# Designing an antibody Fv against a photolyase/cryptochrome domain protein

The target is a photolyase/cryptochrome alpha/beta domain-containing protein from Cyanophyceae.

Target sequence (residues unprefixed): MPSLIWFNEDSLNPEHQMVKDYADAPKVYVFDAPYLQAQNIAKHRIQFIYEALLEIPSIQIYKGETVAVLLQLIKDLAISEVVTTETPNHMIKGWQNELQKSIDLVTYPEIFPVTDHSSPRRFSRYWRKHERSWLTV

Starting Fv (heavy chain H:, light chain L:, each numbered sequentially): VH: QVQLVQSGAEVKKPGSSVKVSCKASGYTKNLPISHWVRQAPGQGLEWMGVIIILLGTADYNQRFKGRVTITADESTSTAYMELSSLRSEDTAVYYCARTPMQQRAMSYWGQGTLVTVSS VL: DIVMTQTPLSLSVTPGQPASISCRSSRSSLTFTGDSLLHWYLQKPGQSPQLLIYKVSNRHIGVPDRFSGSGSGTDFTLKISRVEAEDVGVYYCSQVDSGRATFGQGTKLEIK

The predicted pose of the binder on its target:
């Protein structure tokens, strides 16, 4: 059963449980210009997202209208299931609802489990670095 | 294989601008990031800036104080660097480089473009 | 911004002998997954720079196994186990932090 992992900006962890559970699935993120514009996302936030995506092995990064891009990929790769995460973002939820009309959608919790003692220290340093970068706009 | 071909050498007067191009050929889908690096005669490498080609988002070395502009045309896989208000100390070889997603390093380099700034 | 400091700035080595180049970063920098984006480049006379080592210790394709990289935090080392004539050039370390690259001053390696 061919699956596709679809990341949103709330789920940019390369070690997310969905990546482990679907290890052979293509991993995809879509930069959606209308969404970025509507959310008034600053250029430094876009850079942060991009840097996080580069940490995901074999990530495929697209630009376009999210549902249209995903439907084309589903067709081109003969995908039968899309795997993604829950999100509080109404626009992303809308895309999830629209996709569900055409394909099975498996949704993981948005909450990111922390089970590695070394990860909290490394994660904290990572956030401080990125926070300073954002403040120097 | 991937090749980066830069525009030719230029001779410029102080106060003018130069725009150097860098076209990538071959399979470039996994080369999302373009850097610009210069080297003055007898000197080391100096990072000028970077662009995410797909997004057009650029960041710059503060030493250039807004004199450098990096752009890209994703459809032709070409990056551009423009340096304005040229000074004699801007005489250098200008390199473009591309960074594969997995290595995160400048794995592919252009041949370099000599820009000479003289009266 | 990060400052990268290389030592020595010049190195003269008898063929067949080892060489070691040190690179110190003014600030530790790790990616979200804990990788250090510390890279080594060689610029041979009259050529563009070429990648030798990426992410501290990974040899780029075609780089002989006599080259090795190591280090962590702010201190990094490039070693050449047995220097050959073709190794002549200027060696640069570089660190990428939030997409921004910084180069060391360079270390010129000569055969003597």
């Amino acid at each position: 059963m061919p699956s596709l992992i679809w990341f949103n900006e709330d789920s940019l962890n390369p070690e997310h449980q969905m990546v482990k559970d679907y290890a052979d699935a293509p991993k995809v993120y879509v930069f959606d210009a209308p969404y970025l514009q509507a959310q008034n996302i600053a250029k430094h936030r876009i850079q942060f997202i991009y840097e996080a995506l580069l940490e995901i092995p074999s990530i495929q990064i697209y630009k376009g209208e999210t549902v249209a891009v995903l439907l084309q990929l589903i067709k081109d790769l003969a995908i039968s299931e899309v795997v993604t995460t829950e999100t509080p973002n109404h626009m992303i939820k809308g895309w999830q609802n629209e996709l569900q009309k055409s394909i099975d959608l498996v949704t993981y919790p948005e909450i990111f489990p922390v089970t590695d003692h070394s990860s909290p220290r490394r994660f904290s340093r990572y956030w401080r670095k990125h926070e300073r970068s954002w403040l120097t706009v | 294989q991937v090749q980066l071909v830069q525009s030719g050498a230029e001779v410029k007067k102080p106060g003018s601008s130069v725009k150097v191009s860098c076209k990538a050929s071959g399979y470039t889908k996994n080369l999302p990031i373009s850097h610009w690096v210069r080297q003055a005669p007898g000197q080391g490498l100096e990072w000028m800036g970077v662009i995410i080609i797909l997004l057009g988002t650029a960041d710059y070395n503060q030493r250039f104080k807004g004199r450098v502009t990096i752009t890209a045309d994703e459809s032709t896989s070409t990056a551009y660097m423009e340096l304005s208000s040229l000074r004699s100390e801007d005489t250098a070889v200008y390199y473009c480089a591309r960074t594969p997603m997995q290595q995160r390093a400048m794995s592919y380099w252009g041949q370099g473009t000599l820009v000479t700034v003289s009266s | 911004d990060i400052v990268m400091t290389q030592t020595p700035l010049s190195l003269s080595v008898t063929p067949g002998q080892p060489a070691s180049i040190s690179c110190r970063s003014s600030r530790s920098s790790l990616t979200f997954t804990g990788d250090s984006l510390l890279h080594w480049y060689l610029q041979k006379p009259g050529q563009s720079p070429q990648l030798l080592i990426y992410k501290v210790s990974n040899r780029h394709i075609g780089v002989p196994d006599r080259f090795s990289g190591s280090g962590s935090g702010t201190d990094f080392t490039l070693k050449i186990s047995r220097v050959e004539a073709e190794d002549v050039g200027v060696y640069y370390c570089s660190q990428v932090d939030s997409g921004r690259a910084t180069f060391g001053q360079g270390t010129k390696l000569e055969i003597k």

All structures and binding effects here are computed predictions, not measurements.

## Step 1

Problem. The starting Fv is the first template, the design to beat. Its H:Lys29 grazes Tyr62, H:Ile52 rests on Tyr50, and H:Arg104 lies against Leu54 while salt-bridging Glu51 and Glu55. What's the verdict on H:p.Lys29Pro, H:p.Ile52Val and H:p.Arg104Lys together?

Solution. Unfavourable, with much weaker predicted binding. No reliable pose emerges, so contacts cannot show which edit is responsible.

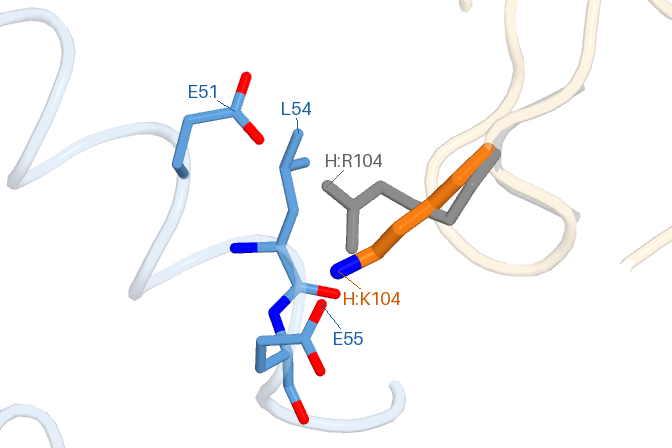
H:p.Arg104Lys overlaid on the template's pose, with the old side chain gray, the new one orange, and target Glu51, Leu54 and Glu55 blue. The close-ups each come from a single predicted structure, whose polar contacts are dashed; the text goes by what most predictions agree on, which may be fewer bonds.

## Step 2

Problem. H:Arg104 pairs with Glu51 and Glu55, L:Thr31 hydrogen-bonds to Glu55, and the L:Gly99 backbone bonds to Glu51. Does combining H:p.Arg104Lys, L:p.Thr31Asp and L:p.Gly99Ala impair predicted binding?

Solution. Yes, severely, and the modelled pose is again uncertain. Aspartate may repel Glu55. Both setbacks also replace arginine, whose broad charged tip may span two glutamates better than lysine's, but neither isolates that edit.

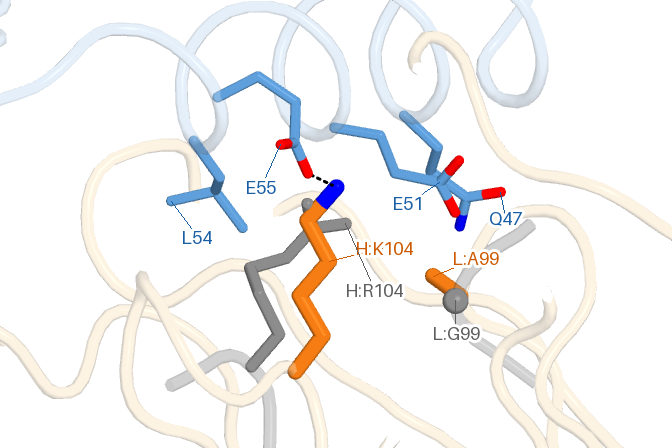
H:p.Arg104Lys and L:p.Gly99Ala with target Gln47, Glu51, Leu54 and Glu55.

## Step 3

Problem. Consider L:p.Asp97Leu in CDR-L3, where the aspartate salt-bridges Lys129. Does it raise, lower or preserve predicted binding?

Solution. It preserves it in the model. Leucine only brushes His130 and Ser133, while L:Ser98 gains contact with Trp134. The salt bridge seems dispensable. Without a gain, the template stays.

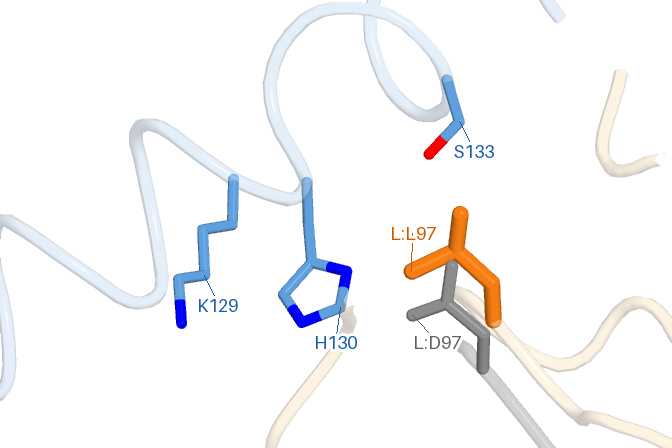
L:p.Asp97Leu with target Lys129, His130 and Ser133.

## Step 4

Problem. In CDR-L1, L:Phe32 contacts Pro14, Glu55, Phe123 and Tyr126. Classify the effect of L:p.Phe32Tyr on computed affinity: enhancing, neutral or detrimental?

Solution. Neutral, by prediction. Tyrosine settles against Phe48 and Ala52 instead, apparently trading one packing surface for a comparable one.

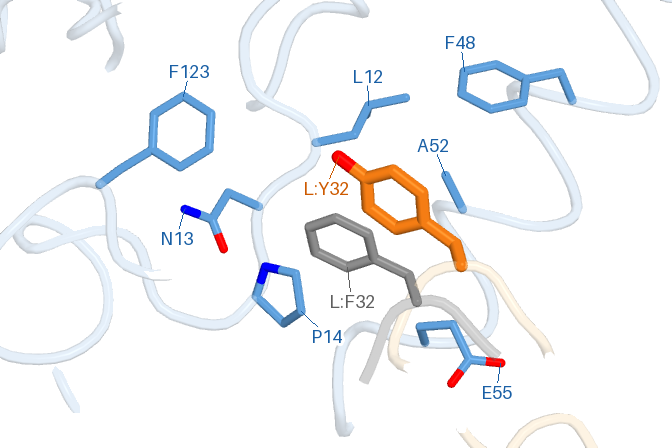
L:p.Phe32Tyr with target Pro14, Phe48, Ala52, Glu55 and Phe123.

## Step 5

Problem. The template still pairs L:Asp97 with Lys129. What's the verdict on L:p.Asp97Tyr?

Solution. Neutral: predicted binding is about the same. Tyrosine finds no stable partner, again suggesting that this position contributes little.

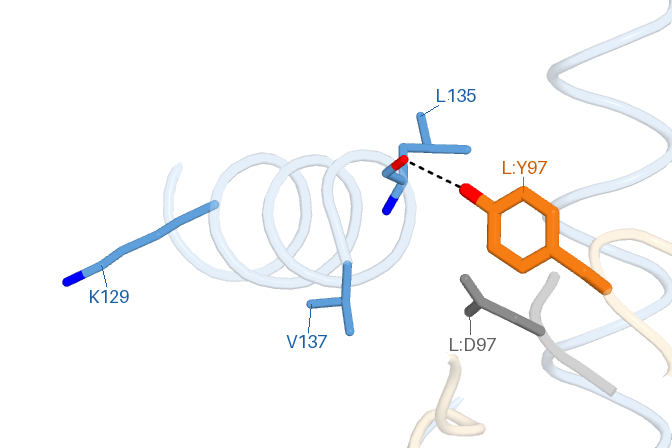
L:p.Asp97Tyr with target Lys129, Leu135 and Val137.

## Step 6

Problem. In CDR-H2, H:Thr57 skims Lys43 and Gln47. In CDR-L1, L:Thr33 hydrogen-bonds to Glu55, and L:Asp35 holds a negative charge near that same glutamate. Do H:p.Thr57Leu, L:p.Thr33His and L:p.Asp35Ser impair predicted binding?

Solution. No, modelled binding improves greatly, and this becomes the template. In a shifted pose, leucine covers Lys43, Ile46 and Gln47. Histidine bonds to the Leu12 backbone and lies against Pro14 and Glu55, its own backbone bonding to Glu55. Serine also bonds to Glu55, which loses its bridge to H:Arg104. Relieved repulsion and added nonpolar packing probably help, though their shares are unknown.

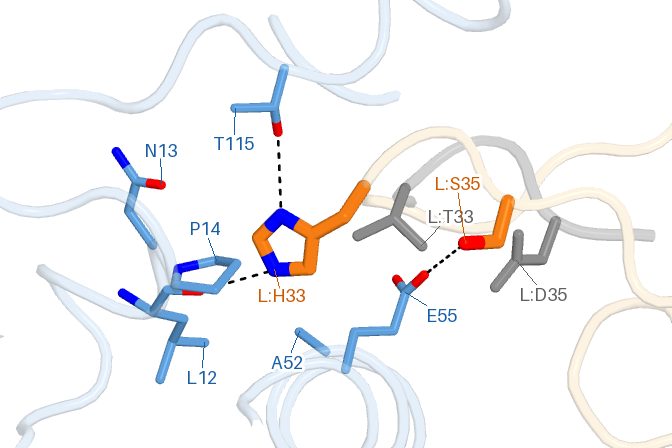
L:p.Thr33His and L:p.Asp35Ser with target Leu12, Pro14 and Glu55.

## Step 7

Problem. Consider H:p.Pro32Gln and H:p.Ile33Met in CDR-H1, where proline grazes Tyr50 and Leu54 and isoleucine leans on Tyr50. Do they raise, lower or preserve predicted binding?

Solution. They are expected to preserve it, and neither is kept. Glutamine brushes Tyr50 and methionine packs against it, probably doing much the same job as before. A salt bridge appears between H:Glu74 and Lys63 without net benefit.

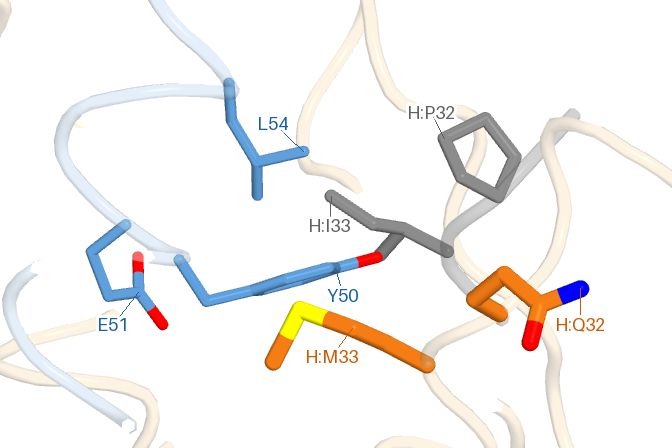
H:p.Ile33Met and H:p.Pro32Gln with target Tyr50, Glu51 and Leu54.

## Step 8

Problem. H:Leu57 covers Lys43, Ile46 and Gln47, while L:His33 engages Leu12, Pro14 and Glu55. Classify H:p.Leu57Ile with L:p.His33Thr: enhancing, neutral or detrimental to computed affinity?

Solution. Neutral in the model, so the template stands. Isoleucine keeps leucine's partners, and threonine hydrogen-bonds to Glu55. The pose moves, restoring the bridge from H:Arg104 to Glu55 and parting H:Leu55 from Tyr50. Histidine may therefore be inessential to the gain in step 6.

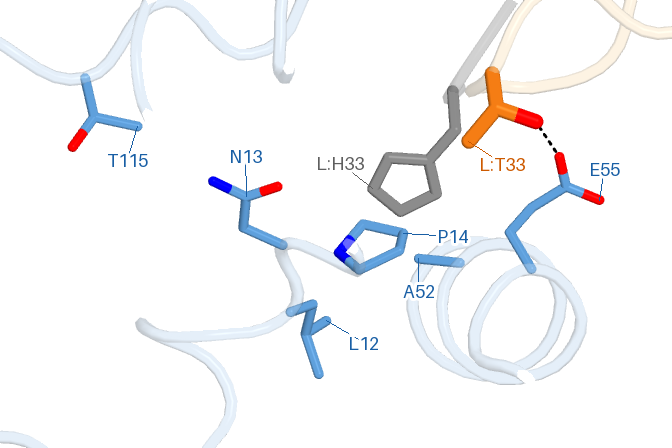
L:p.His33Thr with target Leu12, Pro14 and Glu55.

## Step 9

Problem. H:Ile52 in CDR-H2 rests on Tyr50, and L:His33 meets Leu12, Pro14 and Glu55. What's the verdict on H:p.Ile52Met with L:p.His33Tyr?

Solution. Unfavourable, with weaker predicted binding. Both keep their partners, methionine adding Gln47 and tyrosine adding Asn13 and Ala52. H:Arg104 regains Glu55, while H:Leu57 loses Gln47. These contacts do not readily explain the decline.

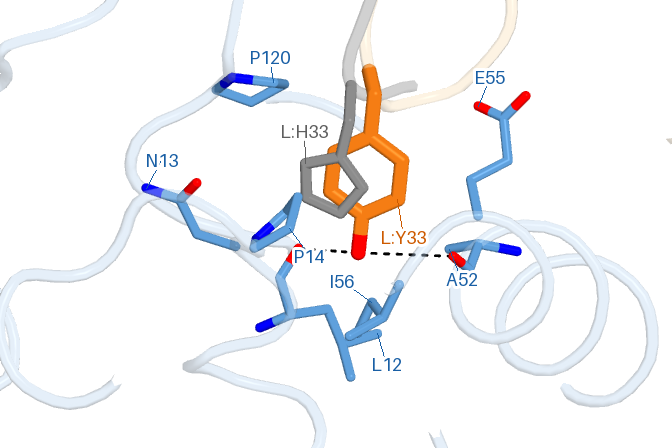
L:p.His33Tyr with target Leu12, Asn13, Pro14, Ala52 and Glu55.

## Step 10

Problem. H:Leu55 in CDR-H2 touches Phe31 and Tyr50, and L:Phe32 now lies on Ala52 and Phe123. Do H:p.Leu55Ile and L:p.Phe32Tyr impair predicted binding?

Solution. Yes, modelled binding is impaired. Isoleucine reaches only Phe31, while tyrosine meets Phe48, Phe123 and Tyr126. Tyrosine alone is neutral on the earlier template, so suspicion falls on isoleucine's differently branched shape. Losing Tyr50 is an incomplete explanation, since step 8 tolerates that.

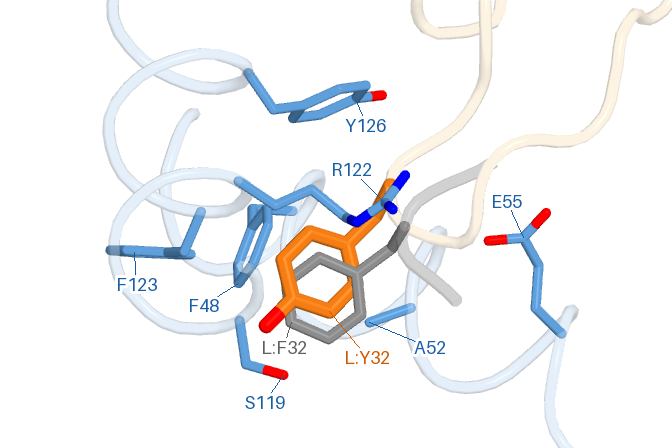
L:p.Phe32Tyr with target Phe48, Ala52, Phe123 and Tyr126.

## Step 11

Problem. Consider H:p.Met101Gln in CDR-H3, where methionine nestles against Leu54, Ile59 and Ile61. Does it raise, lower or preserve predicted binding?

Solution. It raises it in the model and joins the template. Glutamine still packs against Leu54 and hydrogen-bonds to the backbone of Leu54 and Ile56. Although the target's side chains here are nonpolar, satisfying its backbone with an amide apparently outweighs the lost packing.

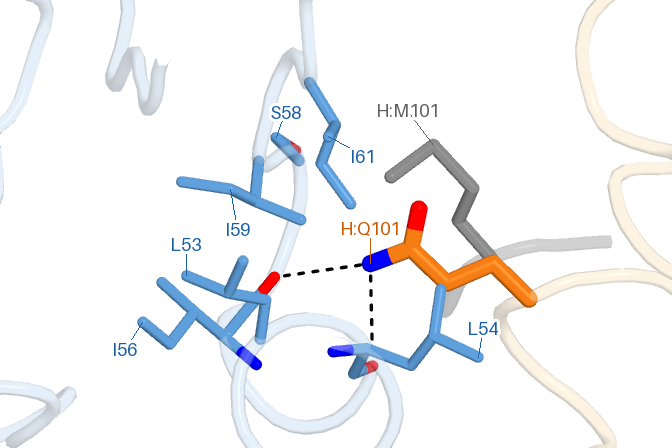
H:p.Met101Gln with target Leu54, Ile56, Ile59 and Ile61.

## Step 12

Problem. L:Phe32 now contacts Phe48, Ala52, Phe123 and Tyr126, its backbone bonding to Tyr126. L:Gly99 in CDR-L3 scarcely reaches Glu51. Classify L:p.Phe32Pro with L:p.Gly99Phe: enhancing, neutral or detrimental to computed affinity?

Solution. Enhancing, by prediction, and both enter the template. Proline fits against Phe48, Glu51 and Ala52, and the new phenylalanine spans Gln47, Tyr50, Glu51 and Leu54. H:Asp59 gains a salt bridge to Lys43 and a hydrogen bond to Gln47, and L:Thr31 reaches Glu51. Fuller coverage of this helix plausibly offsets H:Ile33 leaving Tyr50, H:Leu57 leaving Gln47, and L:Ser35 losing its Glu55 bond. Neither edit can be credited alone.

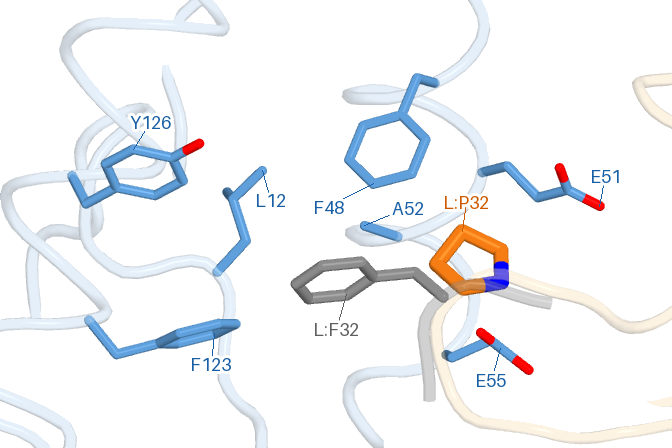
L:p.Phe32Pro with target Phe48, Glu51, Ala52, Phe123 and Tyr126.

## Step 13

Problem. H:Leu55 touches Phe31 and Tyr50, while L:Phe99 spans Gln47, Tyr50, Glu51 and Leu54. What's the verdict on H:p.Leu55Met with L:p.Phe99Arg?

Solution. Unfavourable, with far weaker predicted binding. Methionine retains only Phe31, and arginine only Gln47 and Glu51. The contacts just gained by H:Asp59 and L:Thr31 vanish, though L:Ser35 bonds to Glu55 again. Stripping nonpolar cover from Tyr50 and Leu54 is a likely cause.

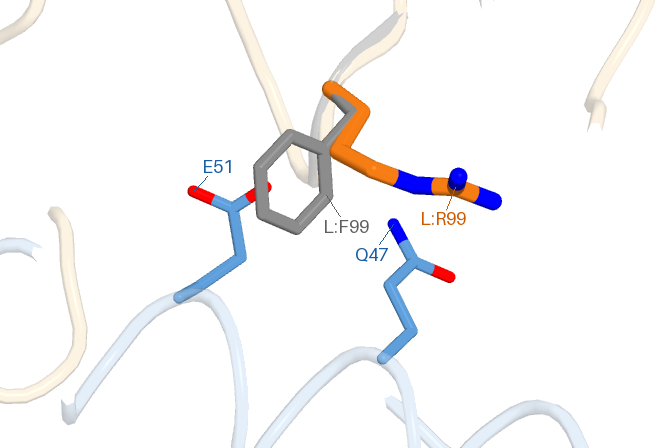
L:p.Phe99Arg with target Gln47 and Glu51, the old binder overlaid on the new pose.

## Step 14

Problem. L:His33 engages Leu12, Pro14, Ala52 and Glu55, while L:Ser35 grazes Glu55 and L:Ser98 grazes Glu51. Do L:p.His33Arg, L:p.Ser35Lys and L:p.Ser98His impair predicted binding?

Solution. No; modelled binding is left intact, and the template stays. Arginine keeps Pro14 and Glu55, and lysine merely brushes Glu55. L:His98 hydrogen-bonds to Glu51, while H:Asp59 loses Gln47. Neither new positive charge forms a salt bridge, which may explain the lack of gain.

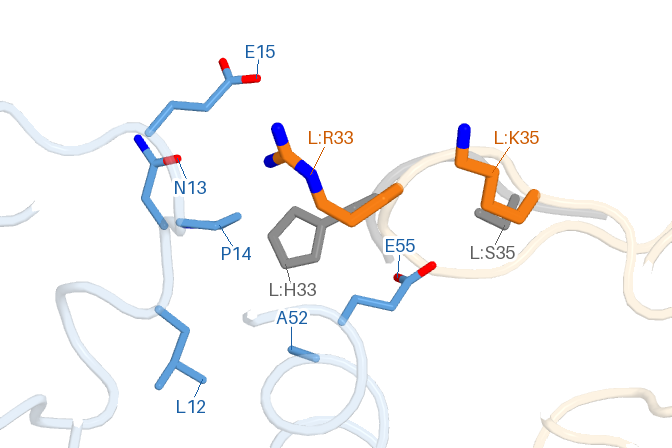
L:p.His33Arg and L:p.Ser35Lys with target Leu12, Pro14, Ala52 and Glu55.

## Step 15

Problem. Consider H:p.Leu55Thr, L:p.Thr31Ser and L:p.Ser35Asp. H:Leu55 touches Phe31 and Tyr50, L:Thr31 lies against Glu51 and bonds to Glu55, and L:Ser35 skims Glu55. Do the edits raise, lower or preserve predicted binding?

Solution. They lower it sharply in the model. H:Thr55 keeps both aromatic partners, L:Ser31 keeps only the hydrogen bond, and L:Asp35 puts negative charge back beside Glu55. Bonds from H:Leu54 to Lys63 and H:Asp59 to Gln47 disappear, although H:Pro32 and H:Arg104 gain contacts. Renewed repulsion would fit step 6, but the two smaller side chains may share the blame.

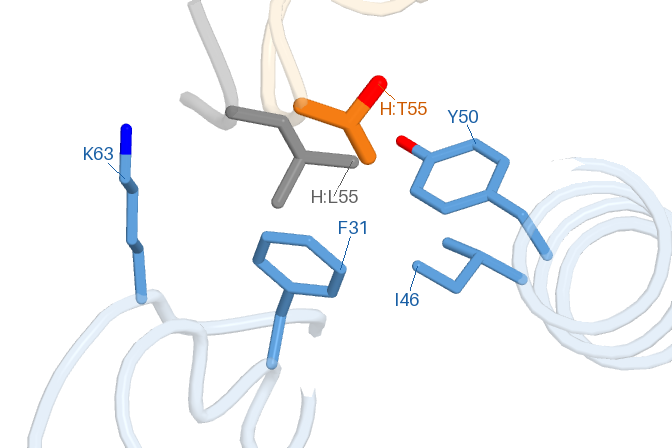
H:p.Leu55Thr with target Phe31, Ile46, Tyr50 and Lys63.

## Step 16

Problem. H:Gln101 bonds to the Leu54 backbone, and L:Phe99 covers Gln47, Tyr50, Glu51 and Leu54. Classify H:p.Gln101Lys with L:p.Phe99Thr: enhancing, neutral or detrimental to computed affinity?

Solution. Detrimental, by prediction. Lysine touches Leu54 without the backbone bond. Threonine hydrogen-bonds to Gln47 and, through its backbone, Glu51, but misses Tyr50 and Leu54. H:Ile33 replaces H:Leu55 on Tyr50, and L:Thr31 leaves Glu51. The new polar contacts probably cannot repay the loss of the ring and amide.

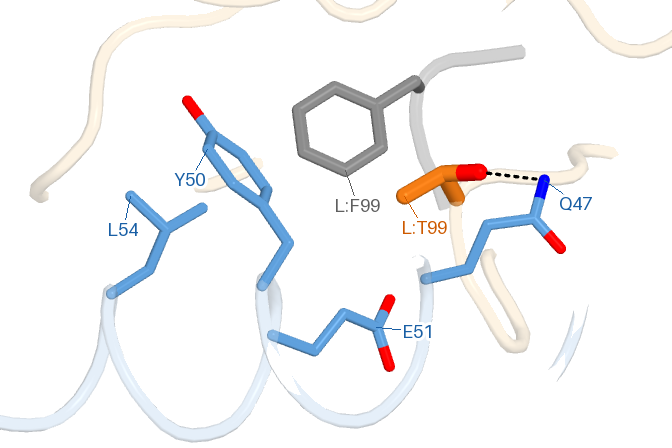
L:p.Phe99Thr with target Gln47, Tyr50, Glu51 and Leu54.

## The final design and its lessons

The best design comes from step 12 and is predicted to bind far better than the start. It carries H:p.Thr57Leu, H:p.Met101Gln, L:p.Phe32Pro, L:p.Thr33His, L:p.Asp35Ser and L:p.Gly99Phe.

Final sequence: VH: QVQLVQSGAEVKKPGSSVKVSCKASGYTKNLPISHWVRQAPGQGLEWMGVIIILLGLADYNQRFKGRVTITADESTSTAYMELSSLRSEDTAVYYCARTPQQQRAMSYWGQGTLVTVSS VL: DIVMTQTPLSLSVTPGQPASISCRSSRSSLTPHGSSLLHWYLQKPGQSPQLLIYKVSNRHIGVPDRFSGSGSGTDFTLKISRVEAEDVGVYYCSQVDSFRATFGQGTKLEIK

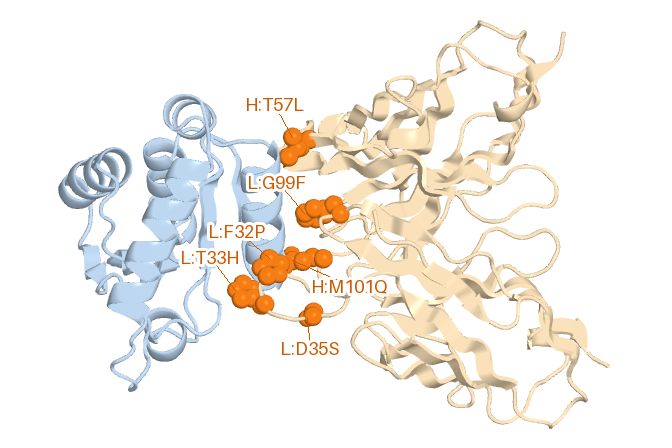
The final complex, with the target pale blue, the binder pale orange and the changed side chains as orange spheres.

The confidently modelled interface centres on the target's helical surface from Lys43 to Glu55. Around Tyr50, the predictions favour nonpolar cover from H:Ile52, H:Leu55 and the aromatic L:Phe99. Nearby they favour leucine or isoleucine at H:57, against Ile46, and a compact L:Pro32 against Phe48 and Ala52, tried only alongside L:Phe99.

They also favour well-placed polar partners: H:Asp59 for Lys43 and Gln47, H:Arg104 for Glu51, and L:Thr31 and L:His33 for Glu55. The H:Gln101 amide meets the backbone of target Leu54, while H:Leu54 packs along the Ile61 to Lys63 strand.

The predictions argue against acidic side chains near Glu55 and against giving up the L:Phe99 ring. Replacing H:Ile52, H:Leu55 or H:Arg104 also looks risky, though all these warnings rest on combined edits. Changing L:Asp97 or adding positive charge to CDR-L1 brings no predicted gain.